Sequence changes in a minibinder designed against a Sulfitobacter DMP19 family protein

The target was a DMP19 family protein from an unclassified Sulfitobacter, possibly a single domain of it.

Target sequence: MPRAIDMLGLPRQGGKPRLAPDYFDRLLTDTDPVDAVAALSAFWQPRIDSRAARFGLSVAEYNVHLILIYTGEIADGGHAQYFVNRGVAYVDDTIAALNAVGLETLGDVLAQAQSILAVAGREFADCDAAADEKLPEVDVVLLRYCRAHKDTLLLPERGLLQG

Starting binder sequence: SIEEAIEDLRVLLRQAVRSIVYVDGKINYVELDAKRRGEPPDAAELKVLEDIYDMLFDIYDKINDTIEKLEEML

Here is the predicted structure of the unmutated complex.
Amino acid sequence: MPRAIDMLGLPRQGGKPRLAPDYFDRLLTDTDPVDAVAALSAFWQPRIDSRAARFGLSVAEYNVHLILIYTGEIADGGHAQYFVNRGVAYVDDTIAALNAVGLETLGDVLAQAQSILAVAGREFADCDAAADEKLPEVDVVLLRYCRAHKDTLLLPERGLLQG
Amino acid sequence: SIEEAIEDLRVLLRQAVRSIVYVDGKINYVELDAKRRGEPPDAAELKVLEDIYDMLFDIYDKINDTIEKLEEML
């Protein structure tokens, strides 16, 4: 699978290289899923940094953003870390996002982990194991979802900065 | 080893690309936000972002050139 780094445009007439005019199209169709999702996330990050994620992103972009937060926390420190770092304010939205993109097993795992928050002891080992088993599939599923919703992604218009 | 130096530089190259994509996203947001408000984008802000974008591509080029020279030693 080509990496996102492999898609920079060639220098033009002594000018500086730029992202290829079809860079984002190729991210969606012809790029390693891990690299592609990372690049899309990097592209969306300024809107997240500048505004509430929901206000600055389309529904499809917001769903991907919520899932990446969840899977990143799970990969780093499991459900306990996710709830400590992120609280519960977006859990229902994240479950809905997981179901919407086709990661229903992870949606069920997060729903189960949410119910565990109400229980003394708060043991997440089984949820963590179940989520870890599905983490390798996430970027492939997310990229397929982005491809299917390409028209709703707020990607750059072709123009001046792309050459 | 020369091979290890090349791999380290390839990691830096990937980070440079992610930074380029972030700045491209910032330019896109500035343009989208201005369009949403029915106004032209802030030209001074875009100029600064375009300069940063160009600087990041210069960094990419230098890292890539260094990799190519190291590869010639193999």
């Amino acid at each position: 699978m080509p990496r996102a780094i492999d898609m920079l445009g060639l220098p033009r007439q002594g000018g500086k290289p730029r992202l290829a005019p079809d860079y984002f199209d190729r991210l969606l169709t012809d790029t390693d899923p891990v690299d592609a999702v990372a690049a899309l996330s990097a592209f969306w990050q300024p809107r997240i940094d500048s505004r509430a994620a929901r206000f600055g992103l389309s529904v499809a972009e917001y769903n991907v953003h919520l899932i990446l937060i969840y899977t990143g926390e799970i990969a780093d420190g499991g459900h306990a870390q996710y709830f400590v770092n992120r609280g519960v304010a977006y859990v229902d939205d994240t479950i809905a996002a997981l179901n919407a993109v086709g990661l229903e097993t992870l949606g069920d795992v997060l729903a189960q982990a949410q119910s565990i928050l109400a229980v003394a002891g708060r043991e997440f080992a089984d949820c963590d194991a179940a989520a870890d088993e599905k983490l390798p599939e996430v970027d492939v599923v997310l990229l397929r979802y982005c491809r299917a919703h390409k028209d709703t992604l707020l990607l750059p218009e072709r123009g001046l900065l792309q050459g | 080893s020369i091979e290890e130096a090349i791999e380290d530089l390839r990691v830096l190259l990937r980070q440079a690309v992610r930074s380029i994509v972030y700045v491209d996203g910032k330019i896109n947001y500035v343009e989208l936000d201005a369009k949403r408000r029915g106004e032209p984008p802030d030209a001074a802000e875009l100029k600064v972002l375009e300069d940063i974008y160009d600087m990041l591509f210069d960094i990419y080029d230098k890292i890539n050139d260094t990799i190519e020279k190291l590869e010639e030693m193999l």

All structures and binding effects described here were predicted by computation, and none was measured in the laboratory.

Round 1 introduced R14W/L32A into the binder's first helix, and predicted affinity decreased. Arg14 had rested against target Ile5, near the like-charged Arg3, whereas Trp14 contacted target Ala4, Met7 and Asp35, hydrogen bonding to the last. Ala32 lost the marginal contact of Leu32 with target Leu154. The binder shifted, separating its Val17 from target Ile5 and its Phe57 from target Leu8. These losses may have outweighed the tryptophan's gains, but neither mutation could be blamed individually.

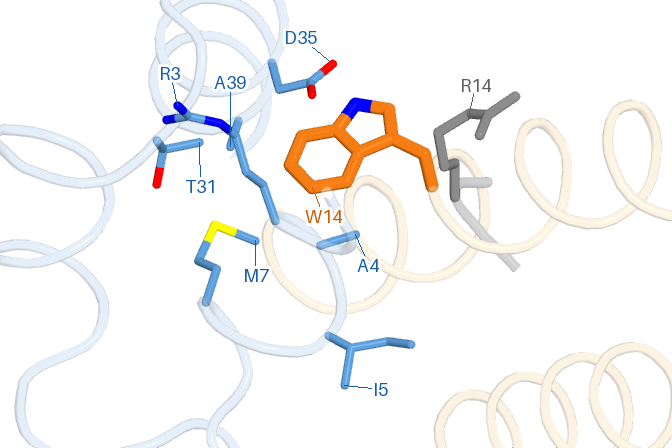
R14W near target Arg3, Ala4, Ile5, Met7 and Asp35, with the old side chain in gray, the new one in orange and target residues in blue. Only one of the repeated predictions is pictured each time, with dashes for its possible hydrogen bonds; some don't hold up in repeat predictions, and the text doesn't count them.

Round 2 tested K26L in the first helix, which was predicted to weaken binding. Leucine lay against target Pro46 just as lysine had, and binder Val21 gained a contact with target Ala39. The contacts did not explain the decline.

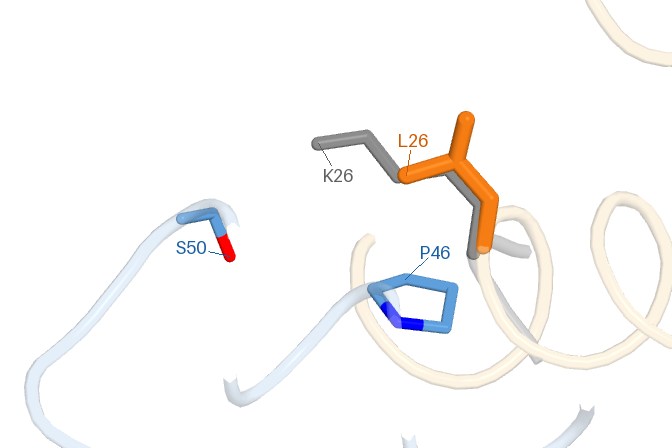
K26L beside target Pro46 and Ser50.

With Y29T in round 3, the modelled interface deteriorated sharply. Tyr29, in the first helix, had covered target Arg47 and Ser50, while the shorter threonine retained only Arg47. The binder moved, and a new salt bridge between its Glu50 and target Lys16 did not compensate. The reach and broad face of the aromatic ring probably helped to seat this part of the helix.

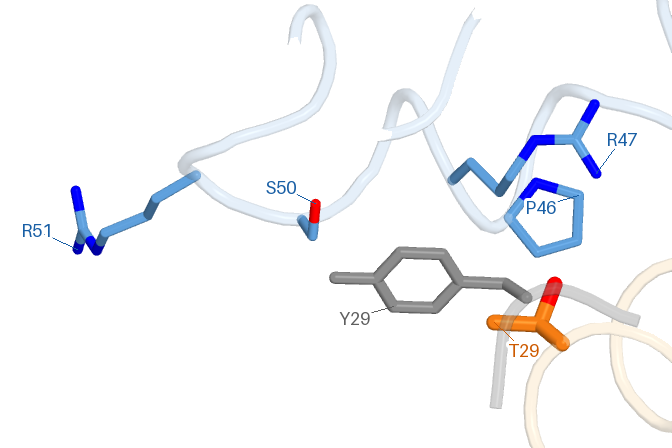
Y29T with target Pro46, Arg47, Ser50 and Arg51.

In round 4, F57L in the second helix caused a large decrease in predicted affinity. Phe57 had nestled among target loop residues Leu8, Pro17, Arg18 and Leu19, but leucine met only target Leu10. The binder settled differently, making some new contacts while its Val17 left target Ile5 and its Ile20 left target Leu19. Hydrophobicity alone was apparently insufficient at this site.

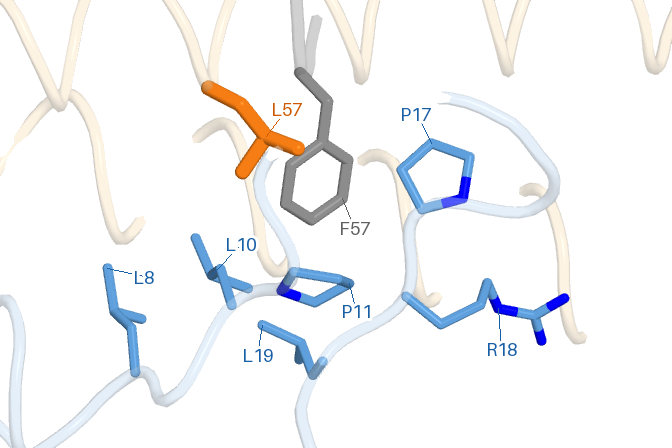
F57L among target Leu8, Leu10, Pro17, Arg18 and Leu19.

The A5L mutation of round 5 left predicted affinity essentially unchanged. Neither alanine nor leucine at this position early in the first helix made sustained contact with the target. Binder Tyr29 gained a hydrogen bond to target Ser50, without evident benefit.

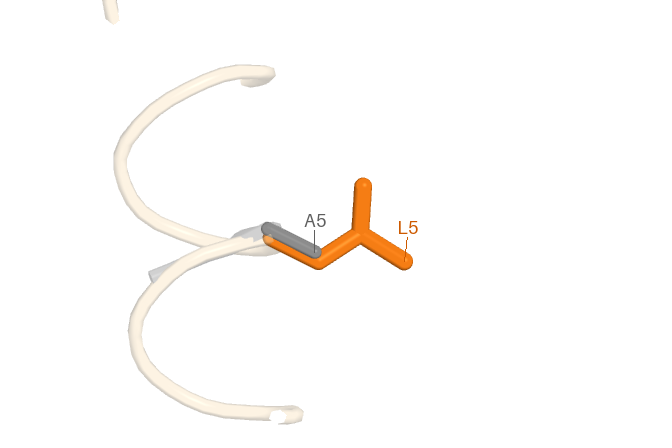
A5L, with no target residue near enough to be drawn.

Round 6 made D24L in the first helix, and the variant was inferior to the parent sequence by the score. Asp24 had lain against target Leu19, whereas leucine turned to target Phe24, Phe43 and Leu160. Binder Phe57 also lost target Leu8. Although the new neighbors suited a nonpolar side chain, the mutation seemed to exchange existing packing for new packing without profit.

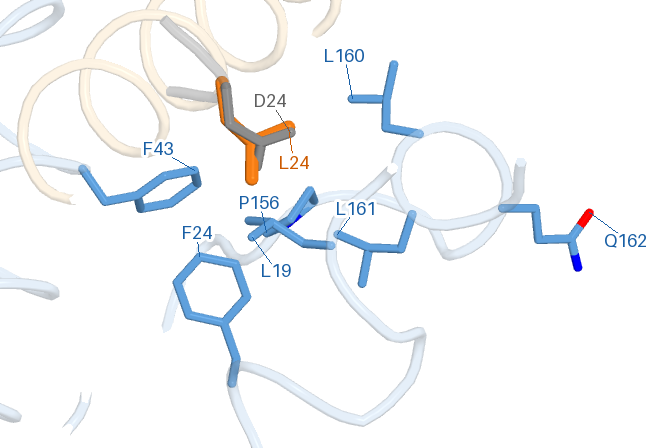
D24L with target Leu19, Phe24, Phe43 and Leu160.

Round 7 combined L13K/K26R in the first helix and was predicted to weaken binding greatly. In the parent sequence, Leu13 contacted target Ile5 and Lys26 contacted target Pro46, but the variant could not be placed reliably on the target. Putting a charge against Ile5 was plausibly more disruptive than exchanging one basic residue for another, although the mutations were not tested separately.

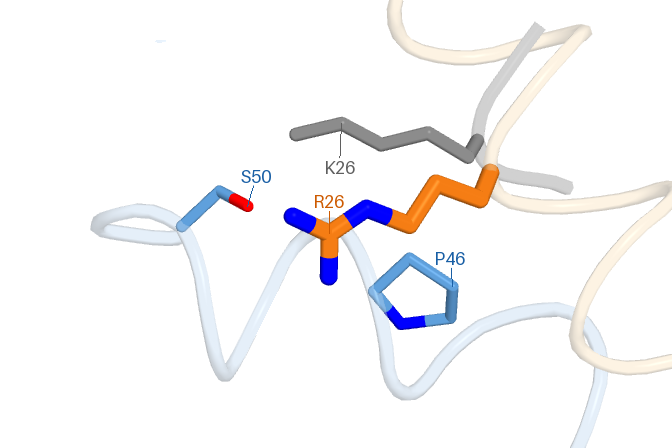
K26R near target Pro46 and Ser50.

Predicted affinity decreased with D61W in round 8. Asp61, in the second helix, had touched target Pro17, and tryptophan instead lay along target Leu10, Pro11 and Arg12. Despite gains elsewhere, binder Asp54 lost its salt bridge to target Arg18, and binder Phe57 lost target Leu8 and Leu19. The bulky ring may have won its contacts at the expense of its neighbors on the helix.

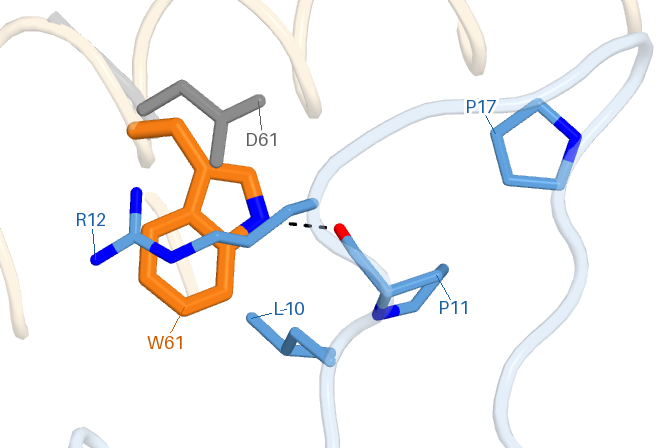
D61W alongside target Leu10, Pro11, Arg12 and Pro17.

Round 9 paired Y22M/E50W, one mutation in each helix, and the result was far inferior by the score. Tyr22 had pressed against target Gln45 and Pro46 and hydrogen bonded to target Asp49, while Glu50 had no persistent partner. No dependable binding arrangement emerged for the variant. Methionine lacks both the ring and the hydroxyl of tyrosine, which offered a likely explanation, but the tryptophan could also have contributed.

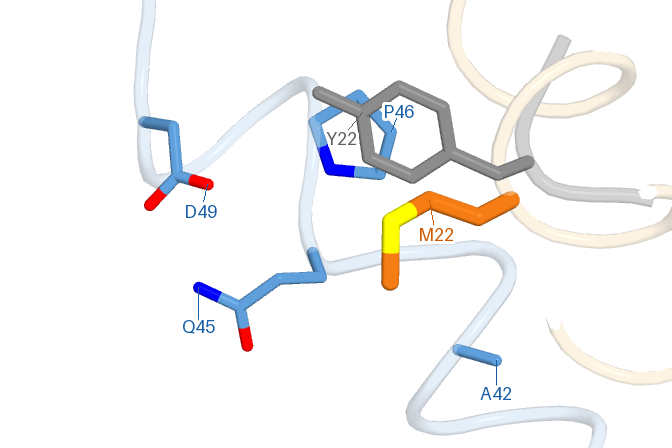
Y22M with target Ala42, Gln45, Pro46 and Asp49.

In round 10, F57W was predicted to weaken binding. Tryptophan kept the contact with target Pro17 but gave up those that phenylalanine had made with target Leu8, Arg18 and Leu19. Binder Ile20 also parted from target Leu19. The larger ring seemed to fit the loop poorly, though it cost less than leucine had.

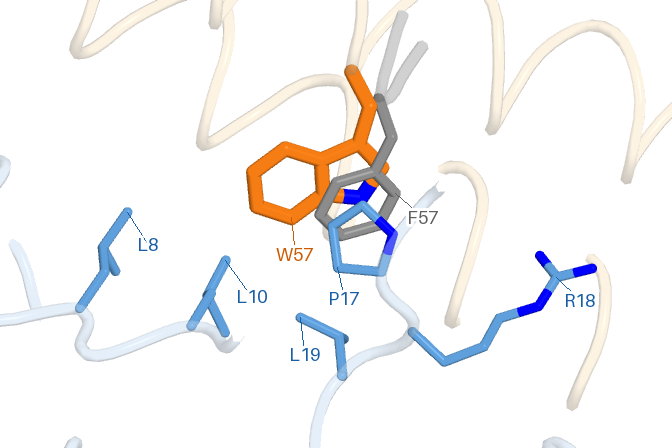
F57W among target Leu8, Leu10, Pro17, Arg18 and Leu19.

Round 11 tried F57I, and the modelled interface deteriorated severely. The binder's position became too uncertain for new contacts to be assigned. Together with the leucine and tryptophan variants, this suggested that the target surface formed by Leu8, Pro17, Arg18 and Leu19 favored a flat ring of phenylalanine's size.

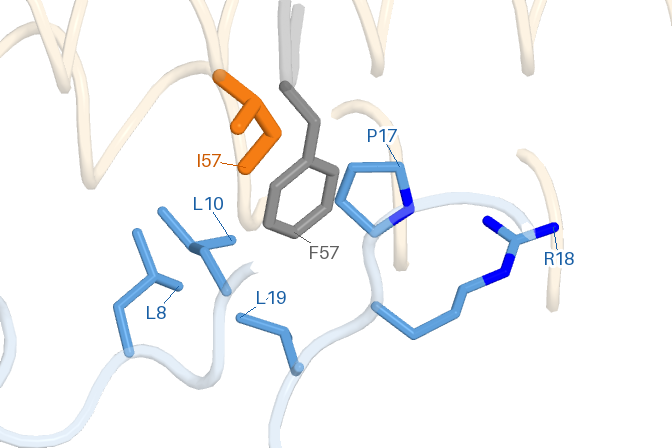
F57I with target Leu8, Leu10, Pro17, Arg18 and Leu19.

A large drop in predicted affinity followed G25I in round 12. Gly25, in the first helix, had only grazed target Phe43 and Pro46, and the isoleucine variant yielded no credible placement. Glycine probably allowed the helix to approach the target closely, leaving little room for a branched side chain.

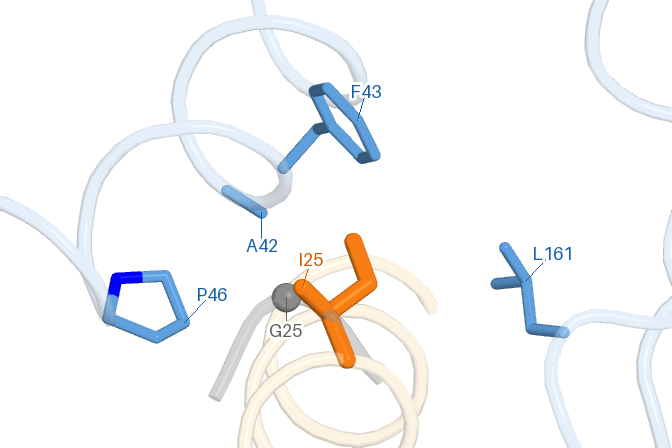
G25I facing target Ala42, Phe43, Pro46 and Leu161.

Round 13 introduced V21E in the first helix, and the modelled interface deteriorated. Val21 had sat against target Tyr23, Ala42 and Phe43. Glutamate hydrogen bonded to Tyr23 and touched target Ala39, but abandoned Ala42 and Phe43. The binder shifted, forming some contacts elsewhere while its Val17 lost target Ile5. The hydrogen bond presumably did not repay the cost of placing a carboxylate in a largely nonpolar site.

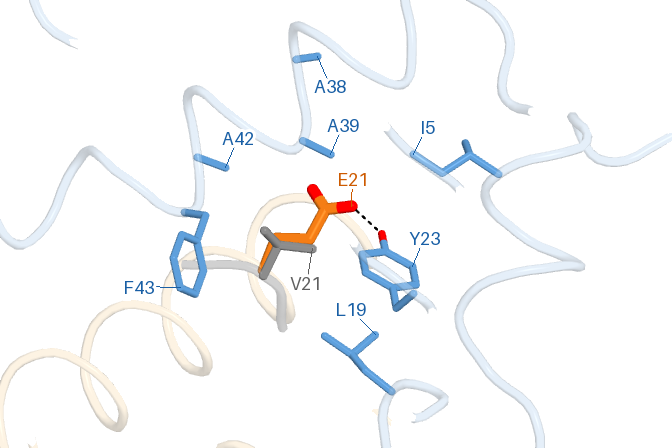
V21E among target Tyr23, Ala39, Ala42 and Phe43.

With R18L in round 14, predicted affinity increased. Arg18 of the binder's first helix had only brushed target Ala38 and Ala42, whereas leucine packed against target Ala38 and Ala39, whose methyl groups suit a nonpolar partner. Binder Arg14 also left the vicinity of target Arg3 and formed a salt bridge with target Asp35, and binder Tyr29 hydrogen bonded to target Ser50. Closer packing and better charge pairing probably both helped. The variant became the parent sequence.

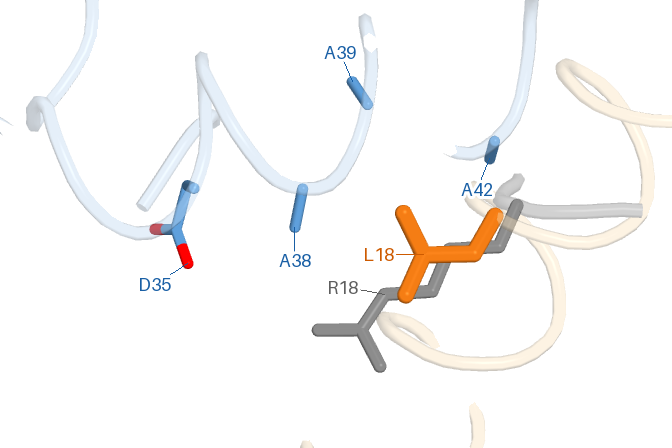
R18L facing target Asp35, Ala38, Ala39 and Ala42.

Round 15 tested D24L on the new parent sequence, and predicted affinity was about the same. Leucine preserved the aspartate's contact with target Leu19 and added target Phe43, while binder Asn28 reached target Leu160. However, the binder shifted, its Tyr53 lost target Arg18 and a hydrogen bond to the backbone of target Leu19, and its Phe57 again lost target Leu8. The gains and losses appeared to cancel, and Asp24 was retained.

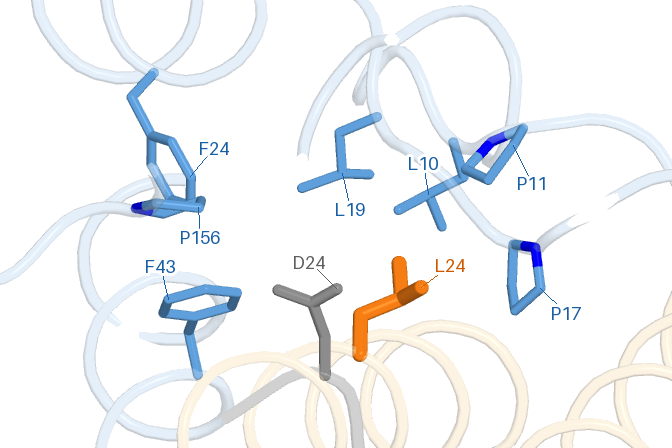
D24L with target Leu19, Phe24, Phe43 and Pro156.

In round 16, G25Y was predicted to weaken binding drastically. As with isoleucine, replacing the glycine beside target Phe43 and Pro46 left the binder without a well-defined position. The similar response to branched and aromatic side chains supported the inference that this spot had no space for bulk.

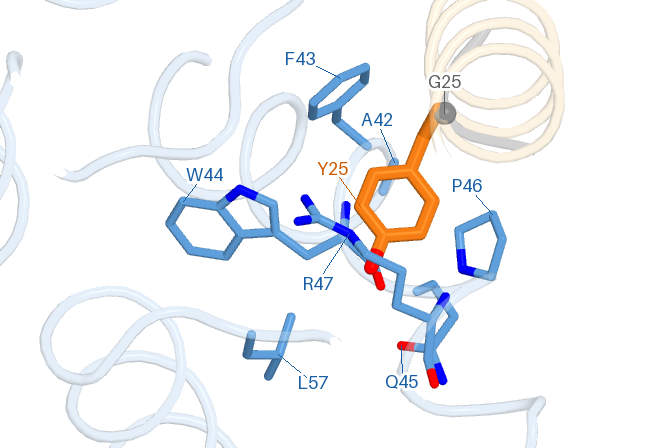
G25Y laid onto the pose of the earlier design, near target Ala42, Phe43, Trp44, Pro46 and Arg47.

Round 17 combined L32K/N64D, and the variant was superior by the score. In the first helix, Leu32 had been in faint contact with target Arg47, and Lys32 was just as loosely associated with target Leu154 and Leu155. Neither Asn64 nor Asp64, in the second helix, engaged the target consistently. Charged residues generally suit exposed positions, but the contacts did not account for the gain, and it could not be assigned to either mutation. Both were carried into the parent sequence.

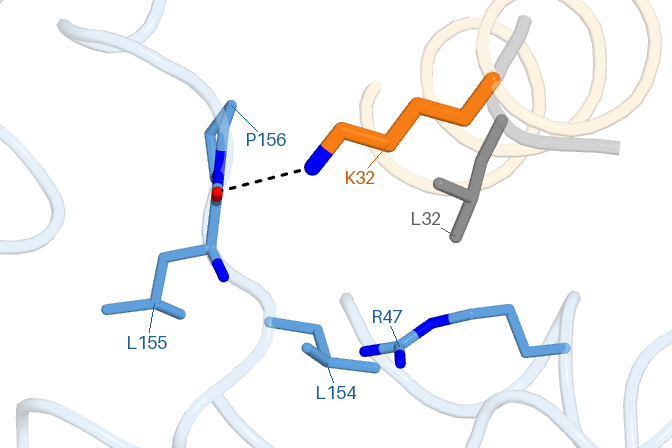
L32K near target Arg47, Leu154, Leu155 and Pro156.

Round 18 made Y29V/Y60M, and predicted affinity decreased. Tyr29 had covered target Arg47, Ser50 and Ala53 and hydrogen bonded to Ser50, while valine contacted target Pro46, Arg47 and Phe55. In the second helix, Tyr60 had touched target Leu8 and hydrogen bonded to the backbone of target Ile5, whereas methionine made only packing contacts, with target Ala4, Ile5 and Leu8. Binder Leu13 gained target Ala4, but binder Val17 lost target Ile5. Removing the tyrosine rings and their hydrogen bonds may have caused the decline, although each mutation's share was unresolved. The parent sequence was kept.

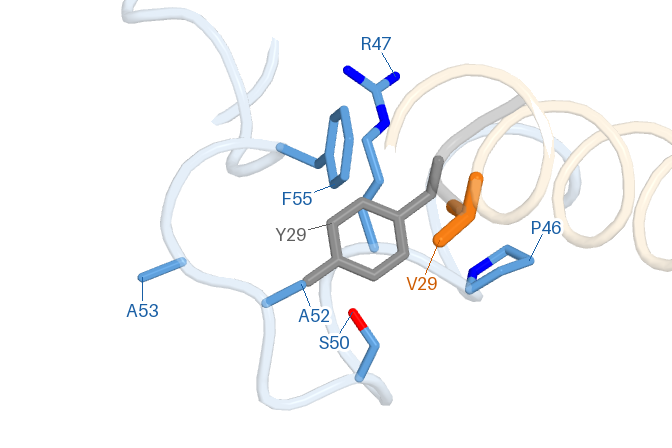
Y29V with target Pro46, Arg47, Ser50, Ala53 and Phe55.

The best design overall was that of round 17, carrying R18L/L32K/N64D. It was far superior to the starting binder by the score, and its interface was predicted with confidence.

Final binder sequence: SIEEAIEDLRVLLRQAVLSIVYVDGKINYVEKDAKRRGEPPDAAELKVLEDIYDMLFDIYDKIDDTIEKLEEML

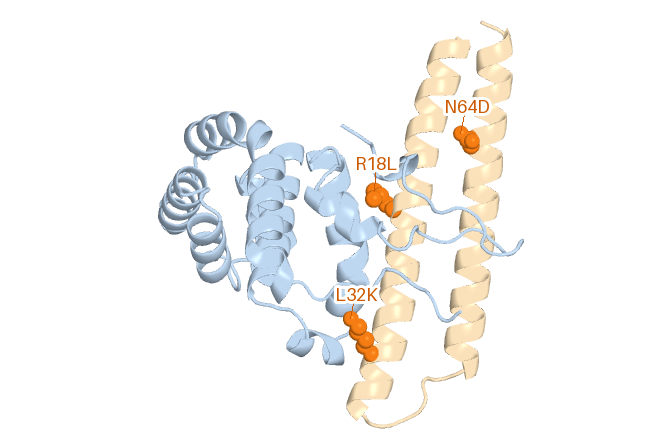
The whole final complex, with the target in pale blue, the binder in pale orange and the side chains that differ from the start as orange spheres.

Taken together, the predictions favored a nonpolar face on the binder's first helix, with Leu13 and Val17 against target Ile5, Leu18 against target Ala38 and Ala39, Ile20 against target Leu19, and Val21 against target Tyr23, Phe24, Ala42 and Phe43. They also favored glycine at binder position 25, beside target Phe43 and Pro46, and phenylalanine at binder position 57, against target Leu8, Pro17 and Arg18. Binder tyrosines combined packing with hydrogen bonding: Tyr22 bonded to target Asp49, Tyr29 to target Ser50, and Tyr53 and Tyr60 to the target backbone. Of these, only Tyr29 was changed on its own. Complementary charges completed the modelled interface, pairing binder Arg14 with target Asp35 and binder Asp54 with target Lys16 and Arg18.

The predictions disfavored bulk at binder position 25, leucine, isoleucine or tryptophan at 57, a small side chain at 29, and a charge at 21 or, less certainly, at 13. Leucine at 26 and tryptophan at 61 were also unfavorable, and leucine at 24 offered no advantage. Added hydrophobic surface was predicted to help where it met the target's alanines, but not where it came at the cost of established contacts with the target's Leu8 and the loop from Lys16 to Leu19.